# Editing a nanobody against YlbF

The surface this nanobody covers is built from helices and mixes hydrophobic side chains with polar and charged ones. It belongs to YlbF of Alicyclobacillus, a cell fate regulator of the YheA/YmcA/DUF963 family, and the sequence used may be a single domain of the protein. All structures and binding effects described here are computed, and none has been measured.

Target: MNSPKPVDMVELLSLTEELADAILESDEVKAYQEAEAKLQNNPKARKLLQQFQDLTEQIAELQARGVPAIHMANMLKTLESVKQELDSEPEAVLLQKSAENVENLLEQIGKQMARPLTEPYTFKKD

Starting nanobody: QVQLQESGGGLVQAGGSLRLSCAASGRIFGWAFAGWYRQAPGKERELVATINDRGNTNYADSVRGRFTIARDNAKNTVYLQMNSLNPEDTAVYYCNATISPGYFPPHLEYWGQGTQVTVSS

Predicted complex (target, then binder):
Amino acid sequence: MNSPKPVDMVELLSLTEELADAILESDEVKAYQEAEAKLQNNPKARKLLQQFQDLTEQIAELQARGVPAIHMANMLKTLESVKQELDSEPEAVLLQKSAENVENLLEQIGKQMARPLTEPYTFKKD
Amino acid sequence: QVQLQESGGGLVQAGGSLRLSCAASGRIFGWAFAGWYRQAPGKERELVATINDRGNTNYADSVRGRFTIARDNAKNTVYLQMNSLNPEDTAVYYCNATISPGYFPPHLEYWGQGTQVTVSS
């Protein structure tokens, strides 16, 4: 006859660390790490990626401040040009695809963790 | 370059229905957030409806129960079904979306050019 257990925060944190470790050892994360390593050996793709990320951060910041798109026209044009070049680099495309696989893995894990909360509750009467 | 294109606007009599579409062009890597806003002459732009990446929706009080927002990820398209239209719904309707451009940067905000909806008595 076991009484209901309260949440043990030490046990919960330990299980969370085990999940994080399992994610880091997954095929998806390992493929992403390999893609990062391959990108390190393509200086052109690295530079393009840095430009792309810097531009998108700048544009996002200006949009958050309410700056109209017409005042960012040259930045937006440059972003599209950098994007087209980046999409032509095999190591960059590999990085994007492996990152999408990691995102899909994390989404699936999140859905599993939420499943008991989102499933219909059936309550027996009598 | 990602661009949003609205369609489906026009003239309709009171009590009628319209379905607006907003299609994203170019390669996109996912919608984080999408919505419809409207602006009547001489008024401020107002939120009409939103949908997030989990499918949760939100509606302005003035349209709740009459309008439905939905998305079709296969077509990169967001819809606004507008039923029981009245003249106060007359406005230019704008699509707004927050879309990933890829390669791990923050999502960017995009706006369509707008489509006119006119509801006659």

Residues are numbered sequentially along each chain, without an antibody numbering scheme. At the start, the binder's CDR3 lies across the target from the region of L49, F52, L86 and A92 to that of T56, I59, A60 and Q63. CDR1 sits by target Q96 and E100, and the binder's first residue rests against target E80.

In each round, a script edits the best design so far, called the parent, and the variant is compared with it. Every edit is in the binder.

## Round 1: Y103N

Gain, loss or no change from Y103N?

Prediction: Loss. In the parent, Y103 of CDR3 nestles among target L49, F52, L86, A92 and Q96. It also hydrogen-bonds to target D87 and makes backbone hydrogen bonds with Q53 and Q96. With asparagine, the binder cannot be placed reliably. A short amide probably cannot replace a ring that covers hydrophobic side chains while reaching a polar partner. The edit is dropped.

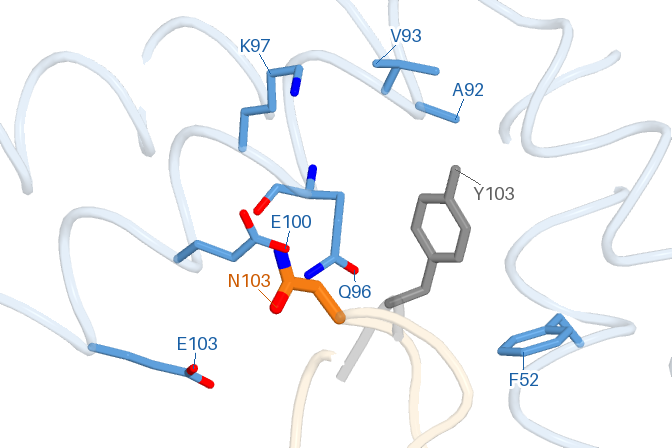
Y103N is laid onto the parent's pose near target F52, A92 and Q96, with the old side chain gray, the new one orange and target residues blue. Dashes in these pictures mark polar contacts in a single prediction; the discussion ignores those that don't recur across predictions.

## Round 2: G102L and L108K

Were the binder to carry G102L and L108K, how would it fare against the parent?

Prediction: Likely worse. Both positions are in CDR3, where G102 only grazes target F52 and Q96, and L108 lies against T56, I59 and A60. The variant has no dependable pose. Leucine may crowd the loop at 102, and lysine brings a charge to a largely nonpolar patch, but the two effects cannot be separated. Neither edit is kept.

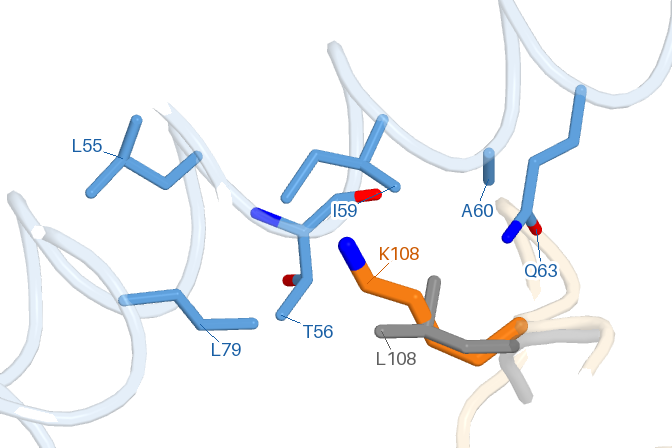
L108K is laid onto the parent's pose beside target T56, I59, A60 and Q63.

## Round 3: F104Y

What verdict would you give F104Y for binding the target?

Prediction: Unfavourable; modelled binding goes down. F104 in CDR3 rests against target Y32 and A99. Tyrosine adds only a hydroxyl, yet the position of the binder becomes uncertain. The extra polar group may be awkward to accommodate, though there are no new contacts from which to judge. Phenylalanine stays.

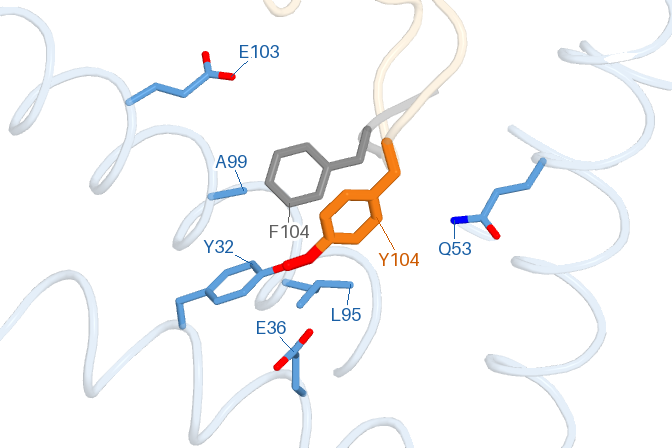
F104Y is shown with target Y32, L95 and A99.

## Round 4: G102E and Y103S

How does the variant with G102E and Y103S fare compared with the parent?

Prediction: It fares worse. Glutamate replaces the glycine that skims target F52 and Q96, while serine removes the ring lodged among L49, F52, L86 and A92. No trustworthy pose emerges. Losing the ring would fit round 1, but the added bulk and charge at 102 could also contribute. Both edits are discarded.

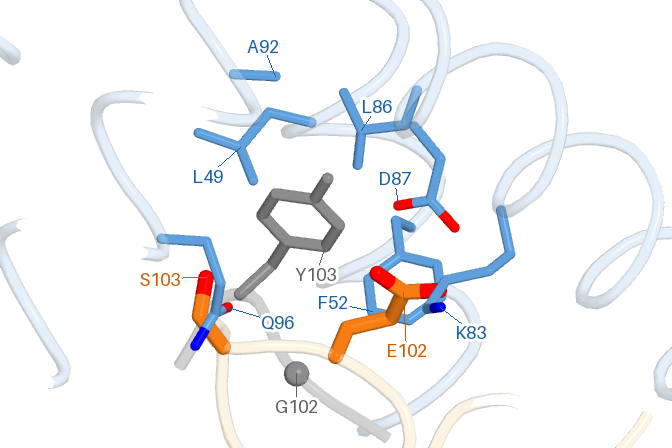
Y103S and G102E are laid onto the parent's pose among target L49, F52, L86, D87, A92 and Q96.

## Round 5: P101L

Gain, loss or no change from P101L?

Prediction: Gain. P101 in CDR3 touches target F52. Leucine keeps that contact, extends to target K83 and forms a backbone hydrogen bond with it. A longer hydrophobic side chain plausibly suits both the phenyl ring and the aliphatic stem of the lysine, and removing proline may let the backbone adjust. This variant becomes the parent.

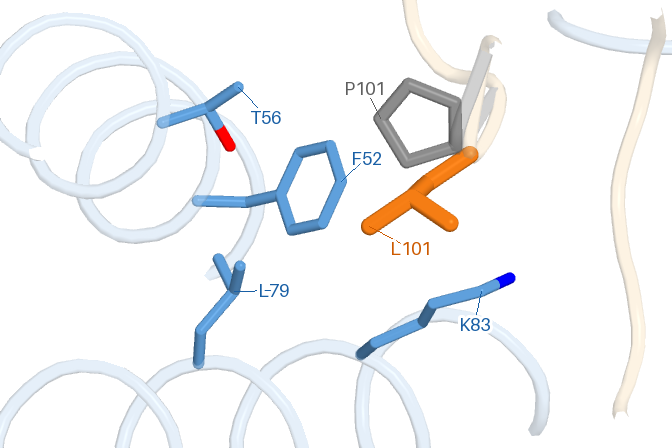
P101L is shown with target F52, T56, L79 and K83.

## Round 6: H107P

If the binder carried H107P, how would it compare with the parent?

Prediction: Likely better. Histidine and proline alike only brush target A60 from this CDR3 position. Nearby, binder P105 gains contact with target Q53, and binder P106 loses contact with T56. These shifts do not clearly explain the gain; one possibility is that proline stiffens the loop in a useful shape. H107P is carried forward.

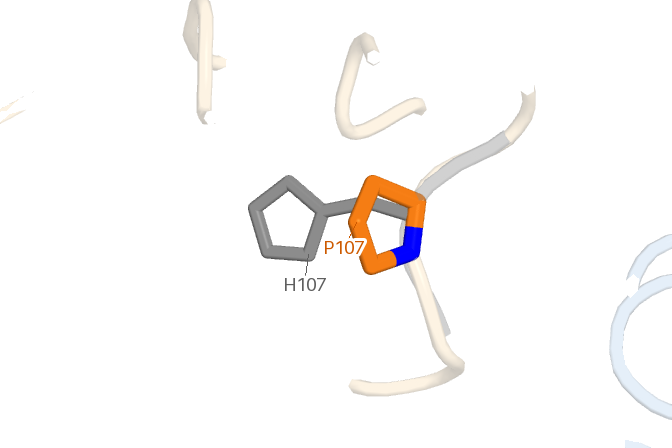
H107P is shown with no target residue near enough to draw.

## Round 7: F29Y and P105T

What is your verdict on F29Y together with P105T?

Prediction: Favourable; modelled binding goes up. In CDR1, F29 by now touches only target Q96, whereas Y29 reaches E100 as well. In CDR3, T105 lies against target F52, Q53 and T56, just as proline did, and binder P106 regains T56. Each new side chain brings a hydroxyl to a partly polar surface, which may help, but neither edit can be credited alone. Both enter the parent.

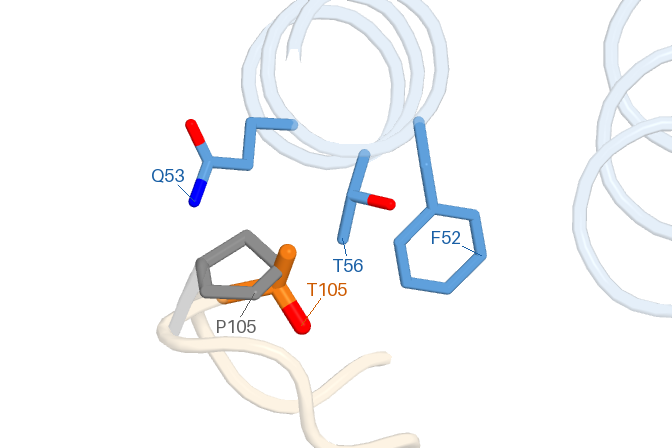
P105T is shown against target F52, Q53 and T56.

## Round 8: N52T and E109S

How does the variant with N52T and E109S compare with the parent?

Prediction: It fares about equally. Binder position 52, in CDR2, has no lasting target contact as either asparagine or threonine. In CDR3, S109 preserves the hydrogen bond that E109 makes to target Q63, as is reasonable for a bond made through the backbone. Binder Y29 trades its contact with target E100 for a hydrogen bond to D87. The parent is unchanged.

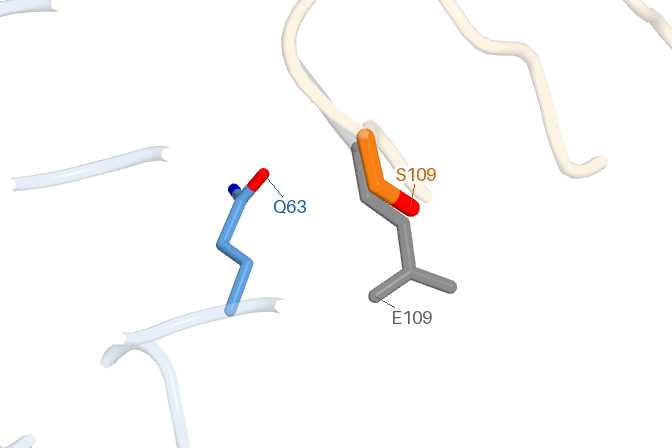
E109S is shown beside target Q63.

## Round 9: G102F

Gain, loss or no change from G102F?

Prediction: Loss. Where glycine hardly meets target F52 and Q96, phenylalanine settles among L49, F52, L86, A92 and Q96, the very site that binder Y103 occupies in the parent. Y103 shifts toward target Y32 and A99 and hydrogen-bonds to Y32, giving up L49, F52 and its backbone bond to Q53. The new contacts apparently fail to make up for displacing the tyrosine. Glycine stays.

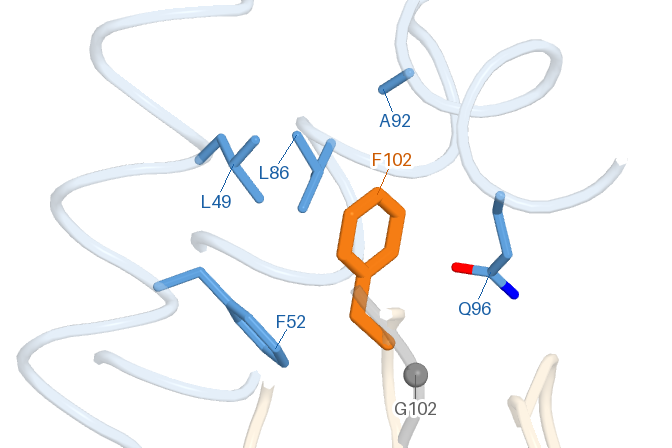
G102F is shown among target L49, F52, L86, A92 and Q96.

## Round 10: D53E

Were the binder to carry D53E, how would it fare against the parent?

Prediction: Likely on par. This CDR2 position makes no persistent contact with the target before or after the edit, which keeps the charge and lengthens the side chain slightly. Binder Y29 loses touch with target E100, at no evident cost. The edit is not adopted.

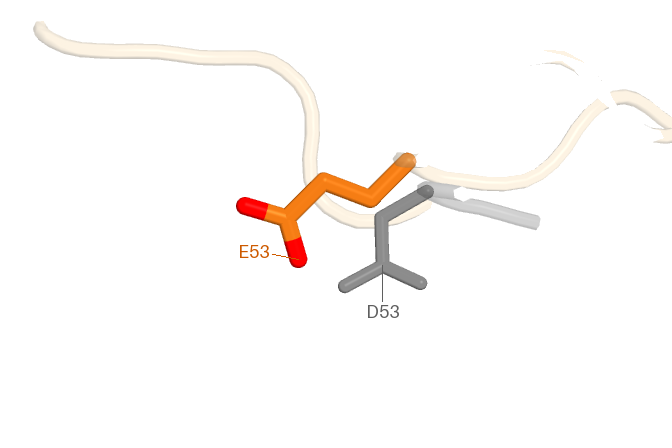
D53E is shown with no target residue close enough to appear.

## Round 11: F104G

What verdict would you give F104G for binding the target?

Prediction: Neutral; modelled binding is flat. In the current parent, F104 leans on target L95 and A99. Glycine gives up both and just skims Q96. The ring therefore seems to add little net benefit, or extra backbone freedom offsets its loss. Set beside round 3, which had an earlier parent, this suggests that removing the side chain is easier to tolerate than adding a hydroxyl to it. The parent keeps F104.

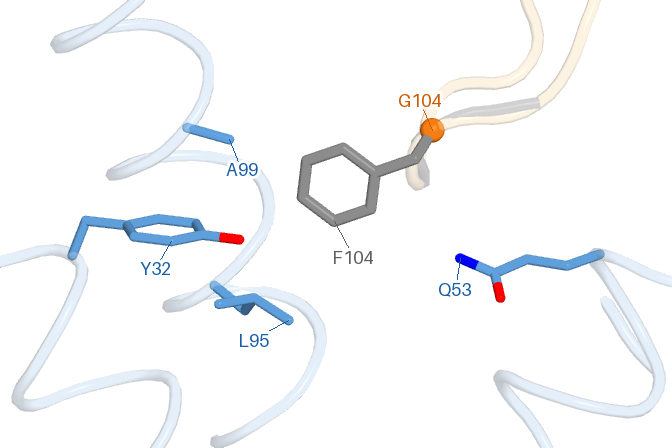
F104G is shown with target Y32, Q53, L95 and A99.

## Round 12: A32V

How does the A32V variant fare compared with the parent?

Prediction: It fares about equally. Binder position 32 is in CDR1, and neither alanine nor valine engages the target consistently. A little more hydrophobic bulk seems to matter little when it has no partner across the interface. Alanine remains.

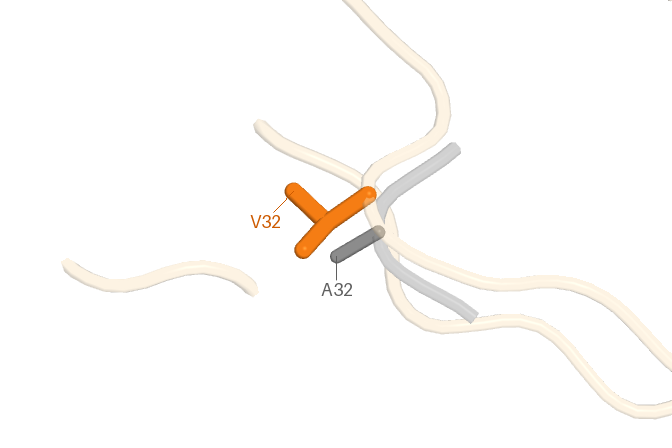
A32V is shown without target residues, as none lies close enough.

## Round 13: Y103D

Gain, loss or no change from Y103D?

Prediction: Loss, and a large one. The parent's Y103 still sits among target L49, F52, L86, A92 and Q96, and the aspartate variant cannot be positioned with confidence. A short, charged side chain is probably a poor match for this hydrophobic site, and it could be repelled by target D87, the tyrosine's hydrogen-bond partner. The edit is dropped.

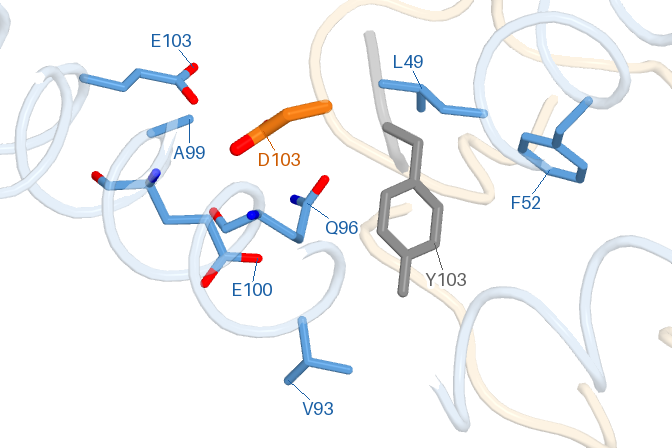
Y103D is laid onto the parent's pose near target L49, F52, Q96 and E100.

## Round 14: G102A

If the binder carried G102A, how would it compare with the parent?

Prediction: Likely far worse. Alanine turns glycine's glancing contact with target F52 into a firmer one. However, binder Y103 moves toward target A99 and loses L49, F52 and the backbone bond to Q53, the same losses as in round 9. Since a methyl group costs even more than a phenyl ring, size alone is not the explanation. The loop may need glycine's backbone freedom to seat Y103, with phenylalanine partly compensating by filling the vacated site. G102 is retained.

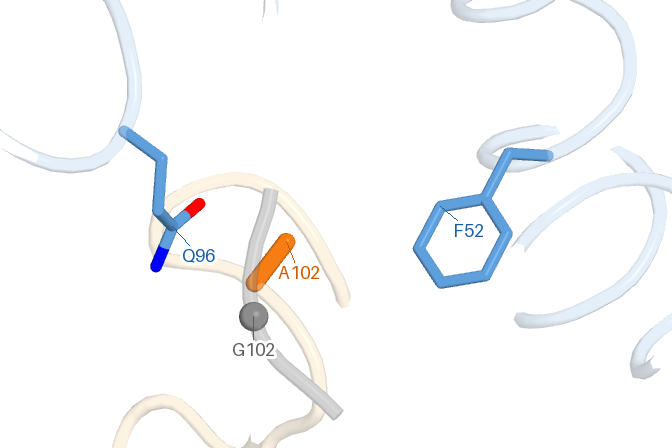
G102A is shown next to target F52 and Q96.

## Round 15: T105L

What is your verdict on T105L?

Prediction: Strongly unfavourable; modelled binding goes down sharply. T105 fits against target F52, Q53 and T56, but with leucine the binder finds no reliable placement. Proline and threonine both hold these contacts and both are compact, so the likely problem is leucine's greater reach in a tight space. Threonine stays.

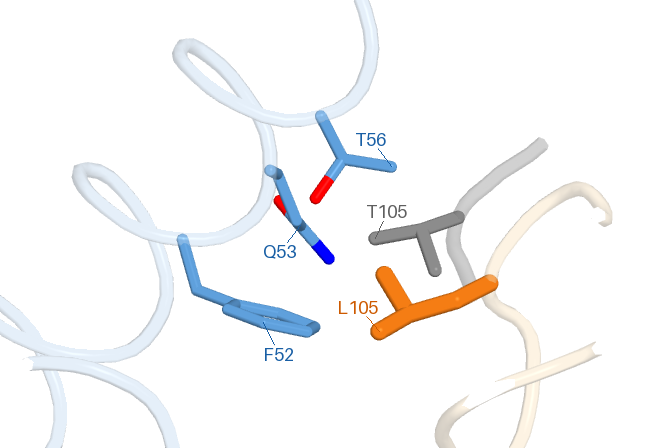
T105L is laid onto the parent's pose against target F52, Q53 and T56.

## Round 16: Y103R

How does the Y103R variant compare with the parent?

Prediction: It fares far worse. Arginine is long and could in principle pair with target D87, yet no convincing pose is found. It presumably cannot reproduce the fit of an uncharged aromatic ring against L49, F52, L86 and A92, a shortcoming shared by the other replacements at 103. The edit is not kept.

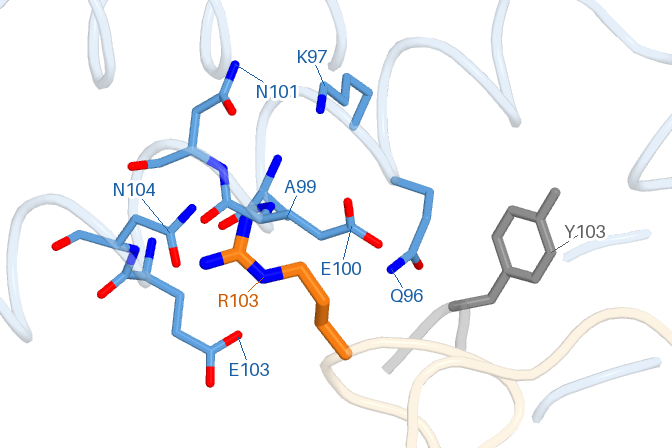
Y103R is laid onto the parent's pose near target Q96, K97, A99 and E100.

## The final design

The best design is the one from round 7, carrying F29Y, P101L, P105T and H107P. It is predicted to bind far better than the starting nanobody, and its modelled interface is moderately confident.

Final nanobody: QVQLQESGGGLVQAGGSLRLSCAASGRIYGWAFAGWYRQAPGKERELVATINDRGNTNYADSVRGRFTIARDNAKNTVYLQMNSLNPEDTAVYYCNATISLGYFTPPLEYWGQGTQVTVSS

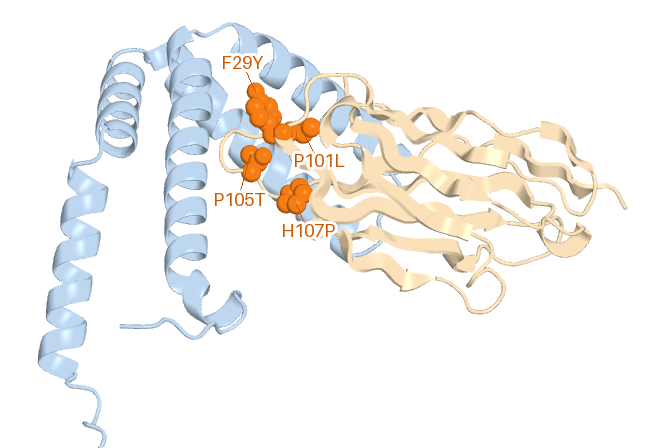
The whole final complex is shown with the target pale blue, the binder pale orange and the side chains that differ from the start as orange spheres.

## What this target wants from a binder

The predictions favour an interface carried by CDR3, with Y103 at its centre, covering target L49, F52, L86 and A92 and hydrogen-bonding to D87. They favour glycine at 102, apparently to let that tyrosine seat itself, and leucine over proline at 101, against target F52 and K83. Position 105 appears to need a compact side chain against F52, Q53 and T56, and proline is preferred to histidine at 107 despite little direct contact.

Binder P106 and L108 cover the stretch from target T56 to A60, and Y29 meets Q96 and E100, though none of the three is tested by a single edit. The models are indifferent to the edits tried at binder positions 32, 52, 53 and 109, and to glycine at 104.

The predictions argue against short polar or charged replacements for Y103, a hydroxyl on F104, leucine at 105, and any of the side chains tried at 102, where added contact can come at the cost of dislodging the neighbouring tyrosine.